Designing a minibinder against a Schistocerca leucine-rich protein

The target was the leucine-rich melanocyte differentiation-associated protein-like from Schistocerca, or possibly one domain of it.

Target sequence: MTSLTSHVYVDQRDNADITPYENERLSLVDENLSHMPYNVVDSYGILLKILDLTRNKFKNLDFLSEFPNLTSLILDRNELDSETILPHLPNLQLLWLNYNKVDELFPFIRNLQRSCPNLRFLSMMGNPAAPSYLNGGTVYEHIQYRLFVISWFPHLIHLDDRYVTIHEKKEANRLFCRPFLERLAMRGGVFDTISSVLLAIERYFHRGHNRSTVI

Starting binder sequence: RRRRRRRLRDEYDRAKQAYLAEAERQLALLDDGGDDDDGDPVLSGEAAAAIDELSRVYHEARRRYRAFEEE

Modelled complex:
Amino acid sequence: MTSLTSHVYVDQRDNADITPYENERLSLVDENLSHMPYNVVDSYGILLKILDLTRNKFKNLDFLSEFPNLTSLILDRNELDSETILPHLPNLQLLWLNYNKVDELFPFIRNLQRSCPNLRFLSMMGNPAAPSYLNGGTVYEHIQYRLFVISWFPHLIHLDDRYVTIHEKKEANRLFCRPFLERLAMRGGVFDTISSVLLAIERYFHRGHNRSTVI
Amino acid sequence: RRRRRRRLRDEYDRAKQAYLAEAERQLALLDDGGDDDDGDPVLSGEAAAAIDELSRVYHEARRRYRAFEEE
Repeated sequence: MTSLTSHVYVDQRDNADITPYENERLSLVDENLSHMPYNVVDSYGILLKILDLTRNKFKNLDFLSEFPNLTSLILDRNELDSETILPHLPNLQLLWLNYNKVDELFPFIRNLQRSCPNLRFLSMMGNPAAPSYLNGGTVYEHIQYRLFVISWFPHLIHLDDRYVTIHEKKEANRLFCRPFLERLAMRGGVFDTISSVLLAIERYFHRGHNRSTVI
Repeated sequence: RRRRRRRLRDEYDRAKQAYLAEAERQLALLDDGGDDDDGDPVLSGEAAAAIDELSRVYHEARRRYRAFEEE
């Protein structure tokens, strides 16, 4: 049995002066949703640029394919986990997913980069995969997490609670070029020289994050 | 007690909107279409400080509101 609530009474329960839909923005905050209502998709799907779903129970995000023009998506305080995958959202530039249940950074970040390659703002504070003082993570773990994420998003200008600096981008690329080195070493190519491969391996192990033999 | 809950919720909502509005403003400045990975003009430096402060205010407001809800 499908409840055909043709009206989302969200806006009548909101005490705010803000309507649920205005200027290509829709807010469905704190509506106890685990599925996107069909009438919302039909009414607003291609119109929306900004969708705020804060404080719901979303875990599967396949419905987002019905919102192809999103540029900003807020999913704070939902039920996202490391297996959650976003569909392809090529126009998405801002994604907040603070206070979810993501507990493994890889392959979540790779999958996210594939789905949303143009992110400029990303925030995932309060997830187990994002170590910080909020969850008992050390400063070292936090810096590693931050640089790892930066290495996957070349256009990122803001991560979590602070701006991404040029120094951080350079450091992230230096520390996390291992997938490139592995591809270079494994592919070989017809004309790859042994010295080129050995030099790449030597740089990785000797320049070293100096202290950590990471990975 | 109920008035304090509403005040904390309003502060949280305002902080969230301010943070989001500033992020949207910075994104609009980047839509000059260049795909320029040189992403820190002088205005971006001041914008970086502004967004960092708004983010801090937002997370603090959330923390206070959550603590009150658990009474």

All structures here were modelled, and every effect on binding is a prediction drawn from them, not a measurement.

Trial 1. The D31N variant was predicted to bind the target more strongly than the starting design, which had no reliably modelled binding mode. The new N31, in the binder's first helix, formed a hydrogen bond with target Q93. A neutral amide can both donate and accept hydrogen bonds, and it may have suited this spot better than a carboxylate. The variant became the incumbent, the best design so far.

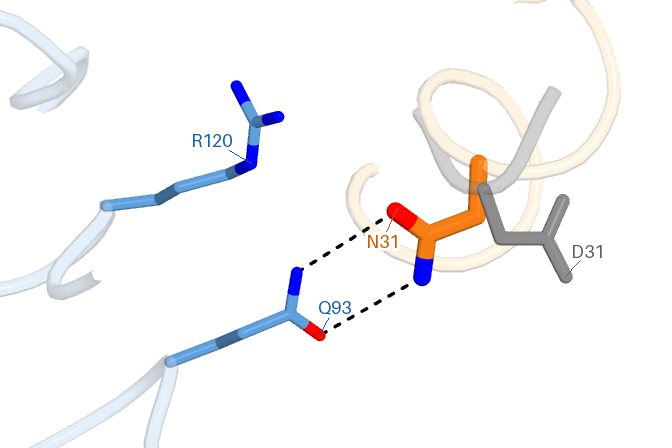
The D31N replacement near target Q93 and R120, with the old side chain gray, the new one orange and target residues blue, as in all close-ups. Throughout, dashed lines are the polar contacts of just the one model drawn; the discussion ignores those that don't recur across predictions.

Trial 2. After K16H, E24W, G39H and E69W, predicted binding deteriorated sharply, and the set was rejected. The binder could no longer be placed with confidence. Its K16, E24 and E69 had formed salt bridges with target D52, R25 and R55, respectively, whereas G39 lay in the loop without a stable partner. Removing complementary charges from both helices probably mattered, although no single replacement could be blamed.

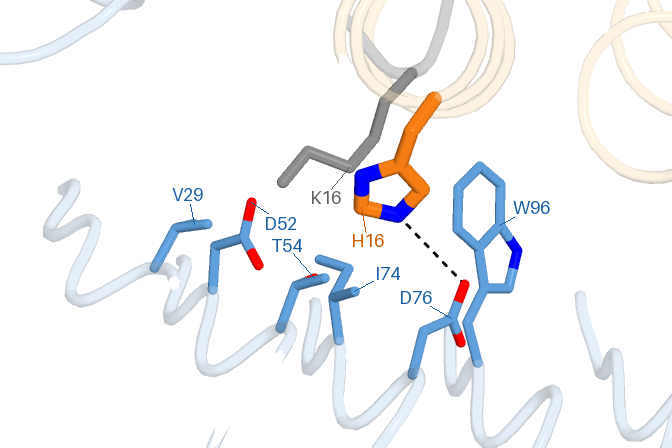
K16H with target D52, T54 and W96.

Trial 3. When H59R was introduced into the incumbent, predicted binding was weakened, and no dependable complex emerged. H59, in the second helix, had hydrogen-bonded to target Y99 and rested against M125. A compact polar ring may have fitted there better than a long, charged chain, and the histidine was kept.

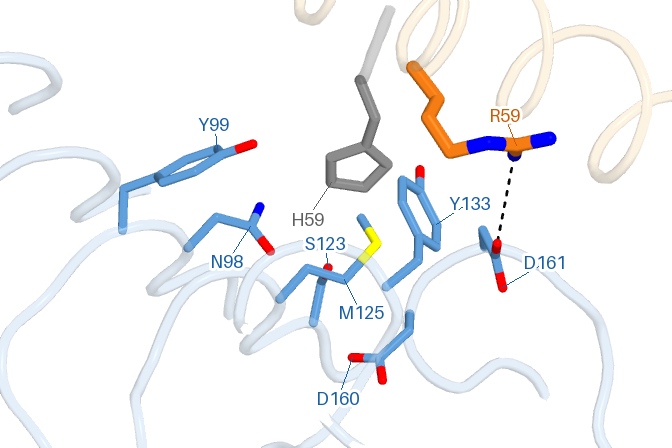
H59R among target Y99, S123, M125 and D161.

Trial 4. Relative to the incumbent, N31Y, I51T, D52V and H59Y greatly weakened the predicted association. The binding mode became uncertain, and none was kept. All had replaced interface residues: besides N31 and H59, binder I51 had packed against target F121 and H158. Binder D52 had touched target R162 and hydrogen-bonded to H158 and the backbone of Y163, bonds that a valine side chain cannot make.

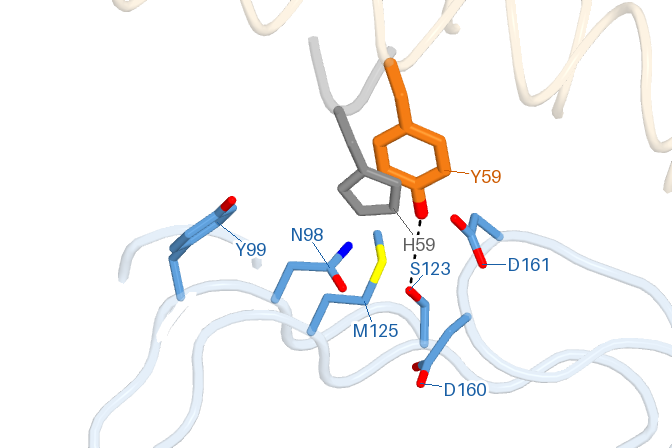
H59Y beside target Y99, M125 and D161.

Trial 5. R6F, K16E, R56D and Y65M were predicted to render the binder far less potent than the incumbent, and were discarded. No convincing complex was found. Binder R6 and R56 had lacked stable contacts, and Y65 had only grazed target R77. The likeliest suspect was K16E, which reversed the charge that had paired with target D52, although it was not tested alone.

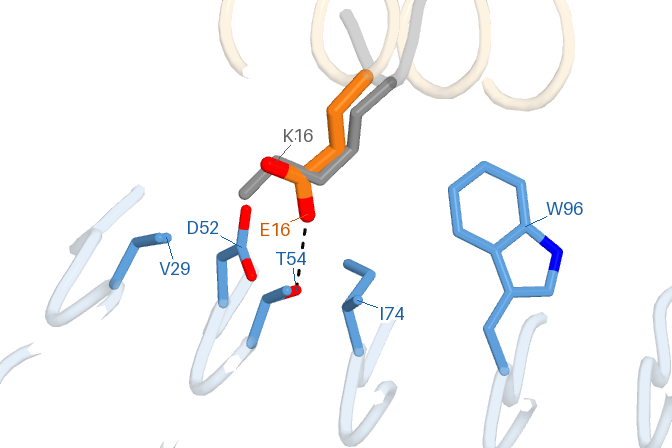
K16E near target D52, T54 and W96.

Trial 6. The I51L variant seemed, in the model, to bind less strongly than the incumbent and was set aside. Binder I51 had lain against target F121 and H158, but with leucine the placement of the whole binder became uncertain. The contacts did not explain why so conservative a change mattered in this background.

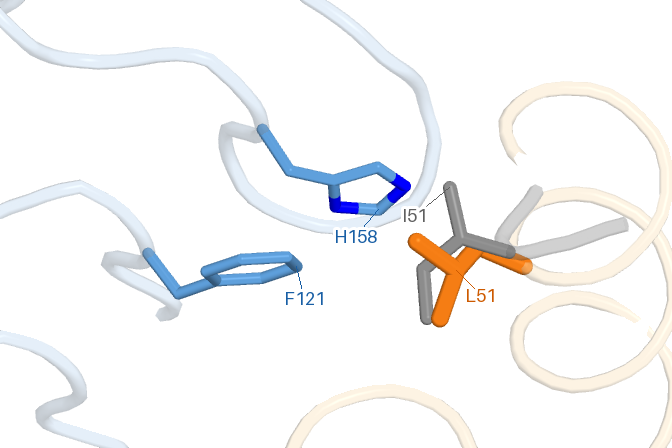
I51L next to target F121 and H158.

Trial 7. Following R6H, G39H, A48W and D52W, computed binding deteriorated greatly, and the incumbent stood. The model settled on no clear arrangement. Binder R6 and G39 had no regular partners, but A48 had nestled against target Y163, beside the hydrogen bonds made by binder D52. Tryptophans may have been too bulky for this end of the second helix.

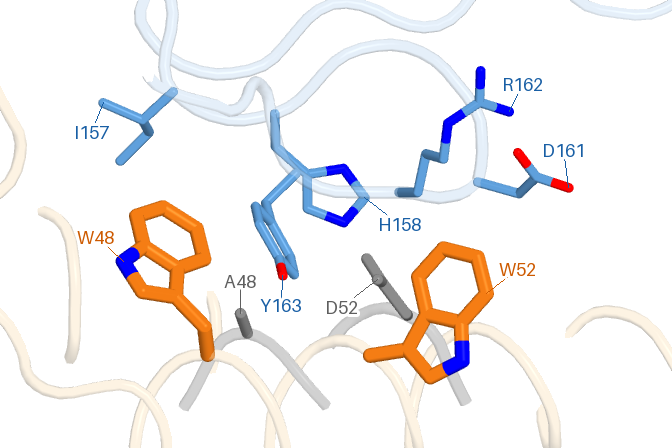
D52W and A48W facing target H158, R162 and Y163.

Trial 8. When R66Y was introduced, predicted binding was improved, and the variant became the incumbent. R66, in the second helix, had made no lasting contact, whereas Y66 packed against target R77. A close approach between binder R62 and that same arginine also disappeared. The gain plausibly came from giving R77 an aromatic surface while easing repulsion between positive charges.

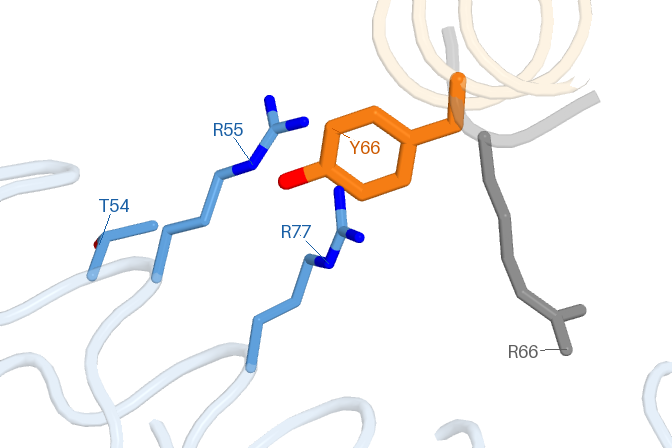
R66Y near target T54, R55 and R77.

Trial 9. Relative to the incumbent, A23V weakened the predicted association and was not kept. A23, in the first helix, had packed against target F121, and valine reached L94 as well. The added contact did not account for the loss, but a branched side chain may have crowded the site or suited the helix less well than alanine.

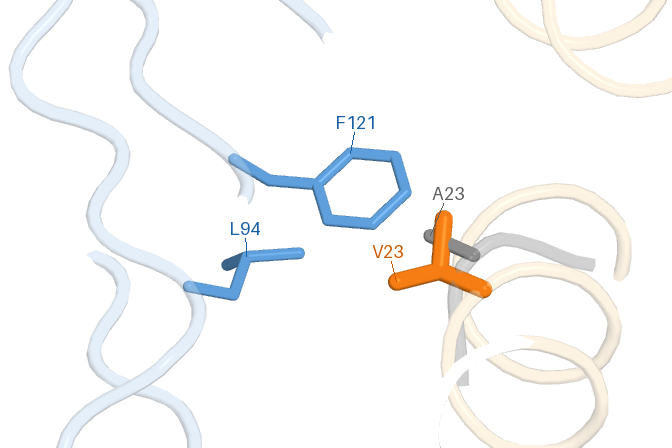
A23V against target L94 and F121.

Trial 10. E70D was predicted to leave the binder about as potent as the incumbent, so it was not adopted here. E70, at the end of the second helix, had no consistent partner, and aspartate only brushed target R77. The unchanged charge and marginal contact were consistent with a neutral result.

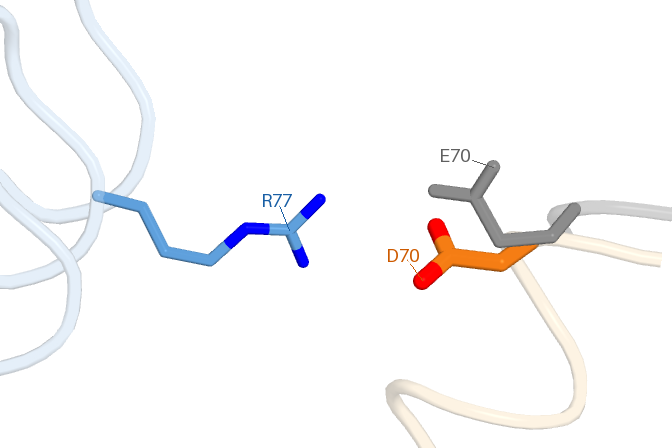
E70D near target R77.

Trial 11. The variant carrying L27I, E53R, S55A and R62Q was predicted to bind far more strongly and became the incumbent. Binder R62 had bonded to and packed against target Y99. Glutamine kept the packing, hydrogen-bonded to target D76 and R77, and removed a positive charge near R77. Binder A55 settled against target D161, which serine had only skimmed. I27 retained leucine's contacts with target Q93, R120 and F121, while binder R53 had no stable partner. Elsewhere, binder Y66 gained a hydrogen bond to target D30, and binder E69 lost its bridge to target R55. The glutamine offered an attractive explanation, but the credit belonged to the set.

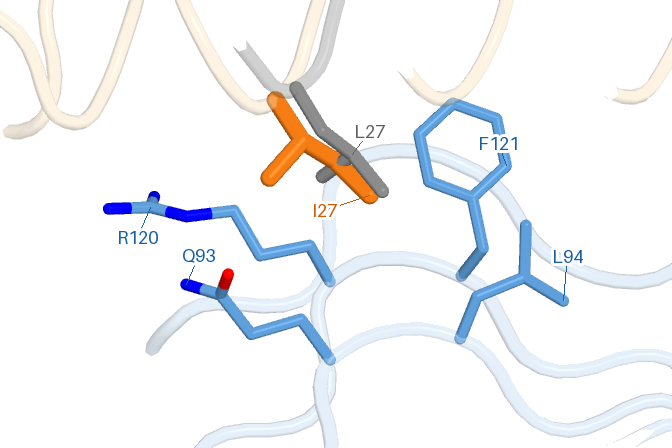
L27I among target Q93, L94, R120 and F121.

Trial 12. After L20S, A23V, Y58K and R63A, predicted binding deteriorated severely, and the set was rejected. The binder shifted on the target. Serine at binder position 20 traded leucine's packing against target L94 and W96 for a hydrogen bond to R25. Binder K58 still touched W96 and formed a salt bridge with target D161, but lost tyrosine's hydrogen bond to D76. V23 again reached target L94, and A63 gave up only glancing contacts. The new polar interactions apparently could not compensate for the lost packing.

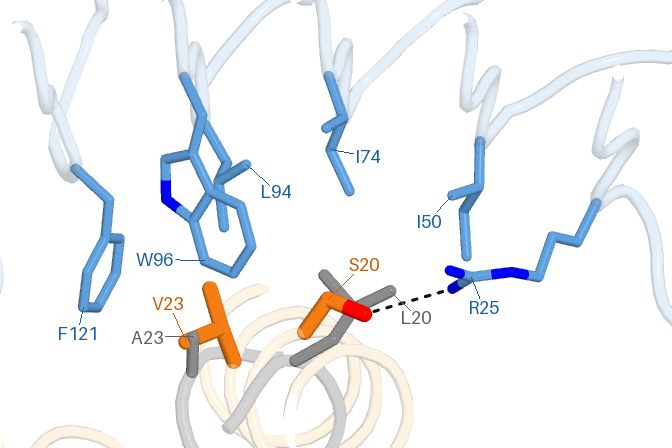
L20S and A23V with target R25, L94, W96 and F121.

Trial 13. When R6W, K16R, D40P and D52S were introduced, predicted binding was greatly weakened, and none was retained. Binder R16 preserved the salt bridge to target D52, binder S52 kept aspartate's contacts, and positions 6 and 40 remained without stable partners. The lost hydrogen bond from binder Y66 to target D30 hardly explained so large a decline. Removing a negative charge near target R162, or stiffening the loop with proline, might have contributed.

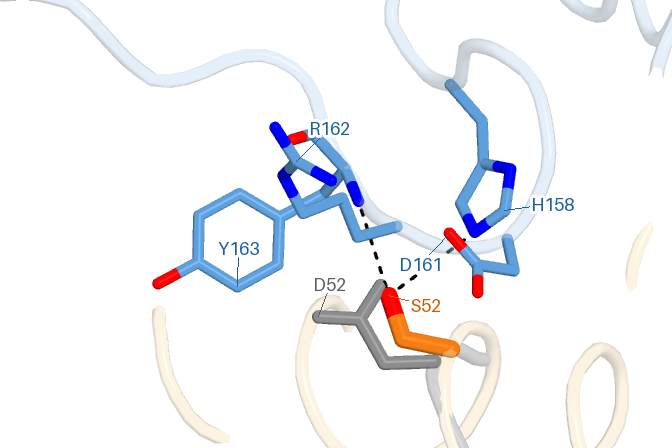
D52S beside target H158, R162 and Y163.

Trial 14. Relative to the incumbent, Q17E, L20F, I51L and E70D strengthened the predicted association, and all were carried forward. Binder F20 extended leucine's packing on target L94 and W96 to R25, I50, S72 and I74, suggesting that the ring covered this largely hydrophobic strand surface more fully. Binder E17 and D70 gained salt bridges with target R25 and R77, respectively, although E17 also approached the like-charged target D52. L51 kept isoleucine's partners. Binder Y19 gained a hydrogen bond to target H158, while binder Q62 lost contact with R77. I51L had been unfavorable alone and E70D neutral, so either their effects depended on context or the other replacements supplied the gain.

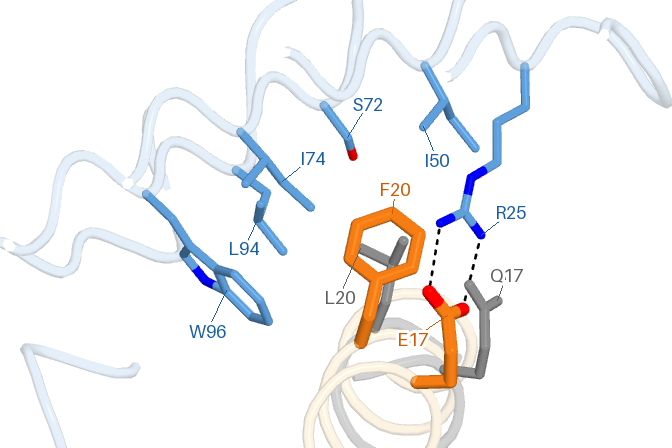
L20F and Q17E over target R25, I50, I74, L94 and W96.

Trial 15. P41D was predicted to leave the binder roughly as potent as the incumbent, and proline stayed. Aspartate kept this loop position's contact with target I157, adding a salt bridge to R120 and a hydrogen bond to H155. Such bonds may have merely offset the cost of shedding water and loosening the loop.

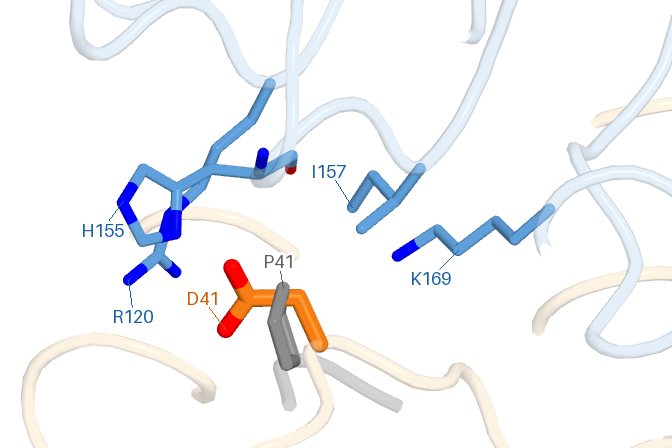
P41D near target R120, H155 and I157.

Trial 16. The variant with F20W, E24K, Y65K and E69D appeared, in the model, to bind less strongly than the incumbent and was rejected. Binder W20 retained only target I50 from phenylalanine's broad patch, perhaps because the larger ring did not fit. Binder K24 lost glutamate's hydrogen bond to target S72, and the shorter D69 lost the salt bridges to target R55 and R77. A new bridge from binder K65 to target D30 apparently did not make up for these losses.

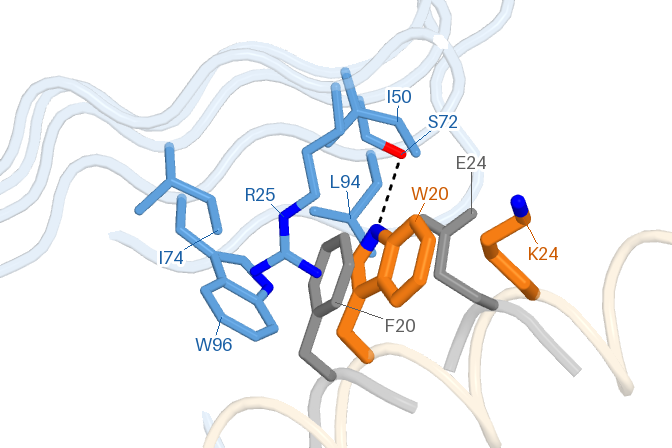
F20W and E24K with target R25, I50, S72 and W96.

The best design overall was the incumbent from trial 14, with Q17E, L20F, L27I, D31N, I51L, E53R, S55A, R62Q, R66Y and E70D. Its interface was modelled with confidence, and it was predicted to bind far better than the starting design.

Final binder sequence: RRRRRRRLRDEYDRAKEAYFAEAERQIALLNDGGDDDDGDPVLSGEAAAALDRLARVYHEAQRRYYAFEDE

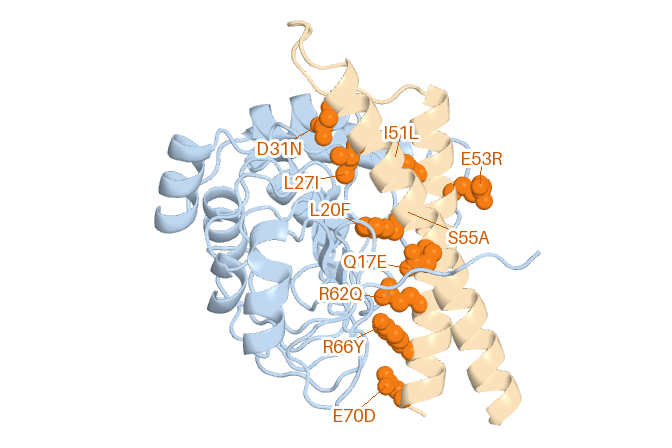
The final complex, with the target pale blue, the binder pale orange and the side chains that differ from the start shown as orange spheres.

The predictions favored a hydrophobic center fitted to the target's strands. This meant phenylalanine at binder position 20 over target I50, I74, L94 and W96, with tyrosines at binder positions 19 and 58 also against W96. Around target F121, they favored alanine at binder position 23 and aliphatic side chains at 27 and 51. Small side chains at binder positions 48 and 55 accommodated target Y163 and D161.

Around that center, the models favored matched polar groups: binder K16 for target D52, E17 for R25, E24 for S72, D52 for H158 and the Y163 backbone, and H59 for S123 and M125. Near target R55, D76 and R77, they preferred neutral binder Q62 and aromatic Y66, with acids at 69 and 70.

The predictions argued against valine at binder position 23 and arginine at 59 or 66. With less certainty, because these changes came in groups, they also argued against serine or tryptophan at 20, bulk at 48, loss of the aspartate at 52 and removal of paired charges. Extra contacts alone did not guarantee better predicted binding.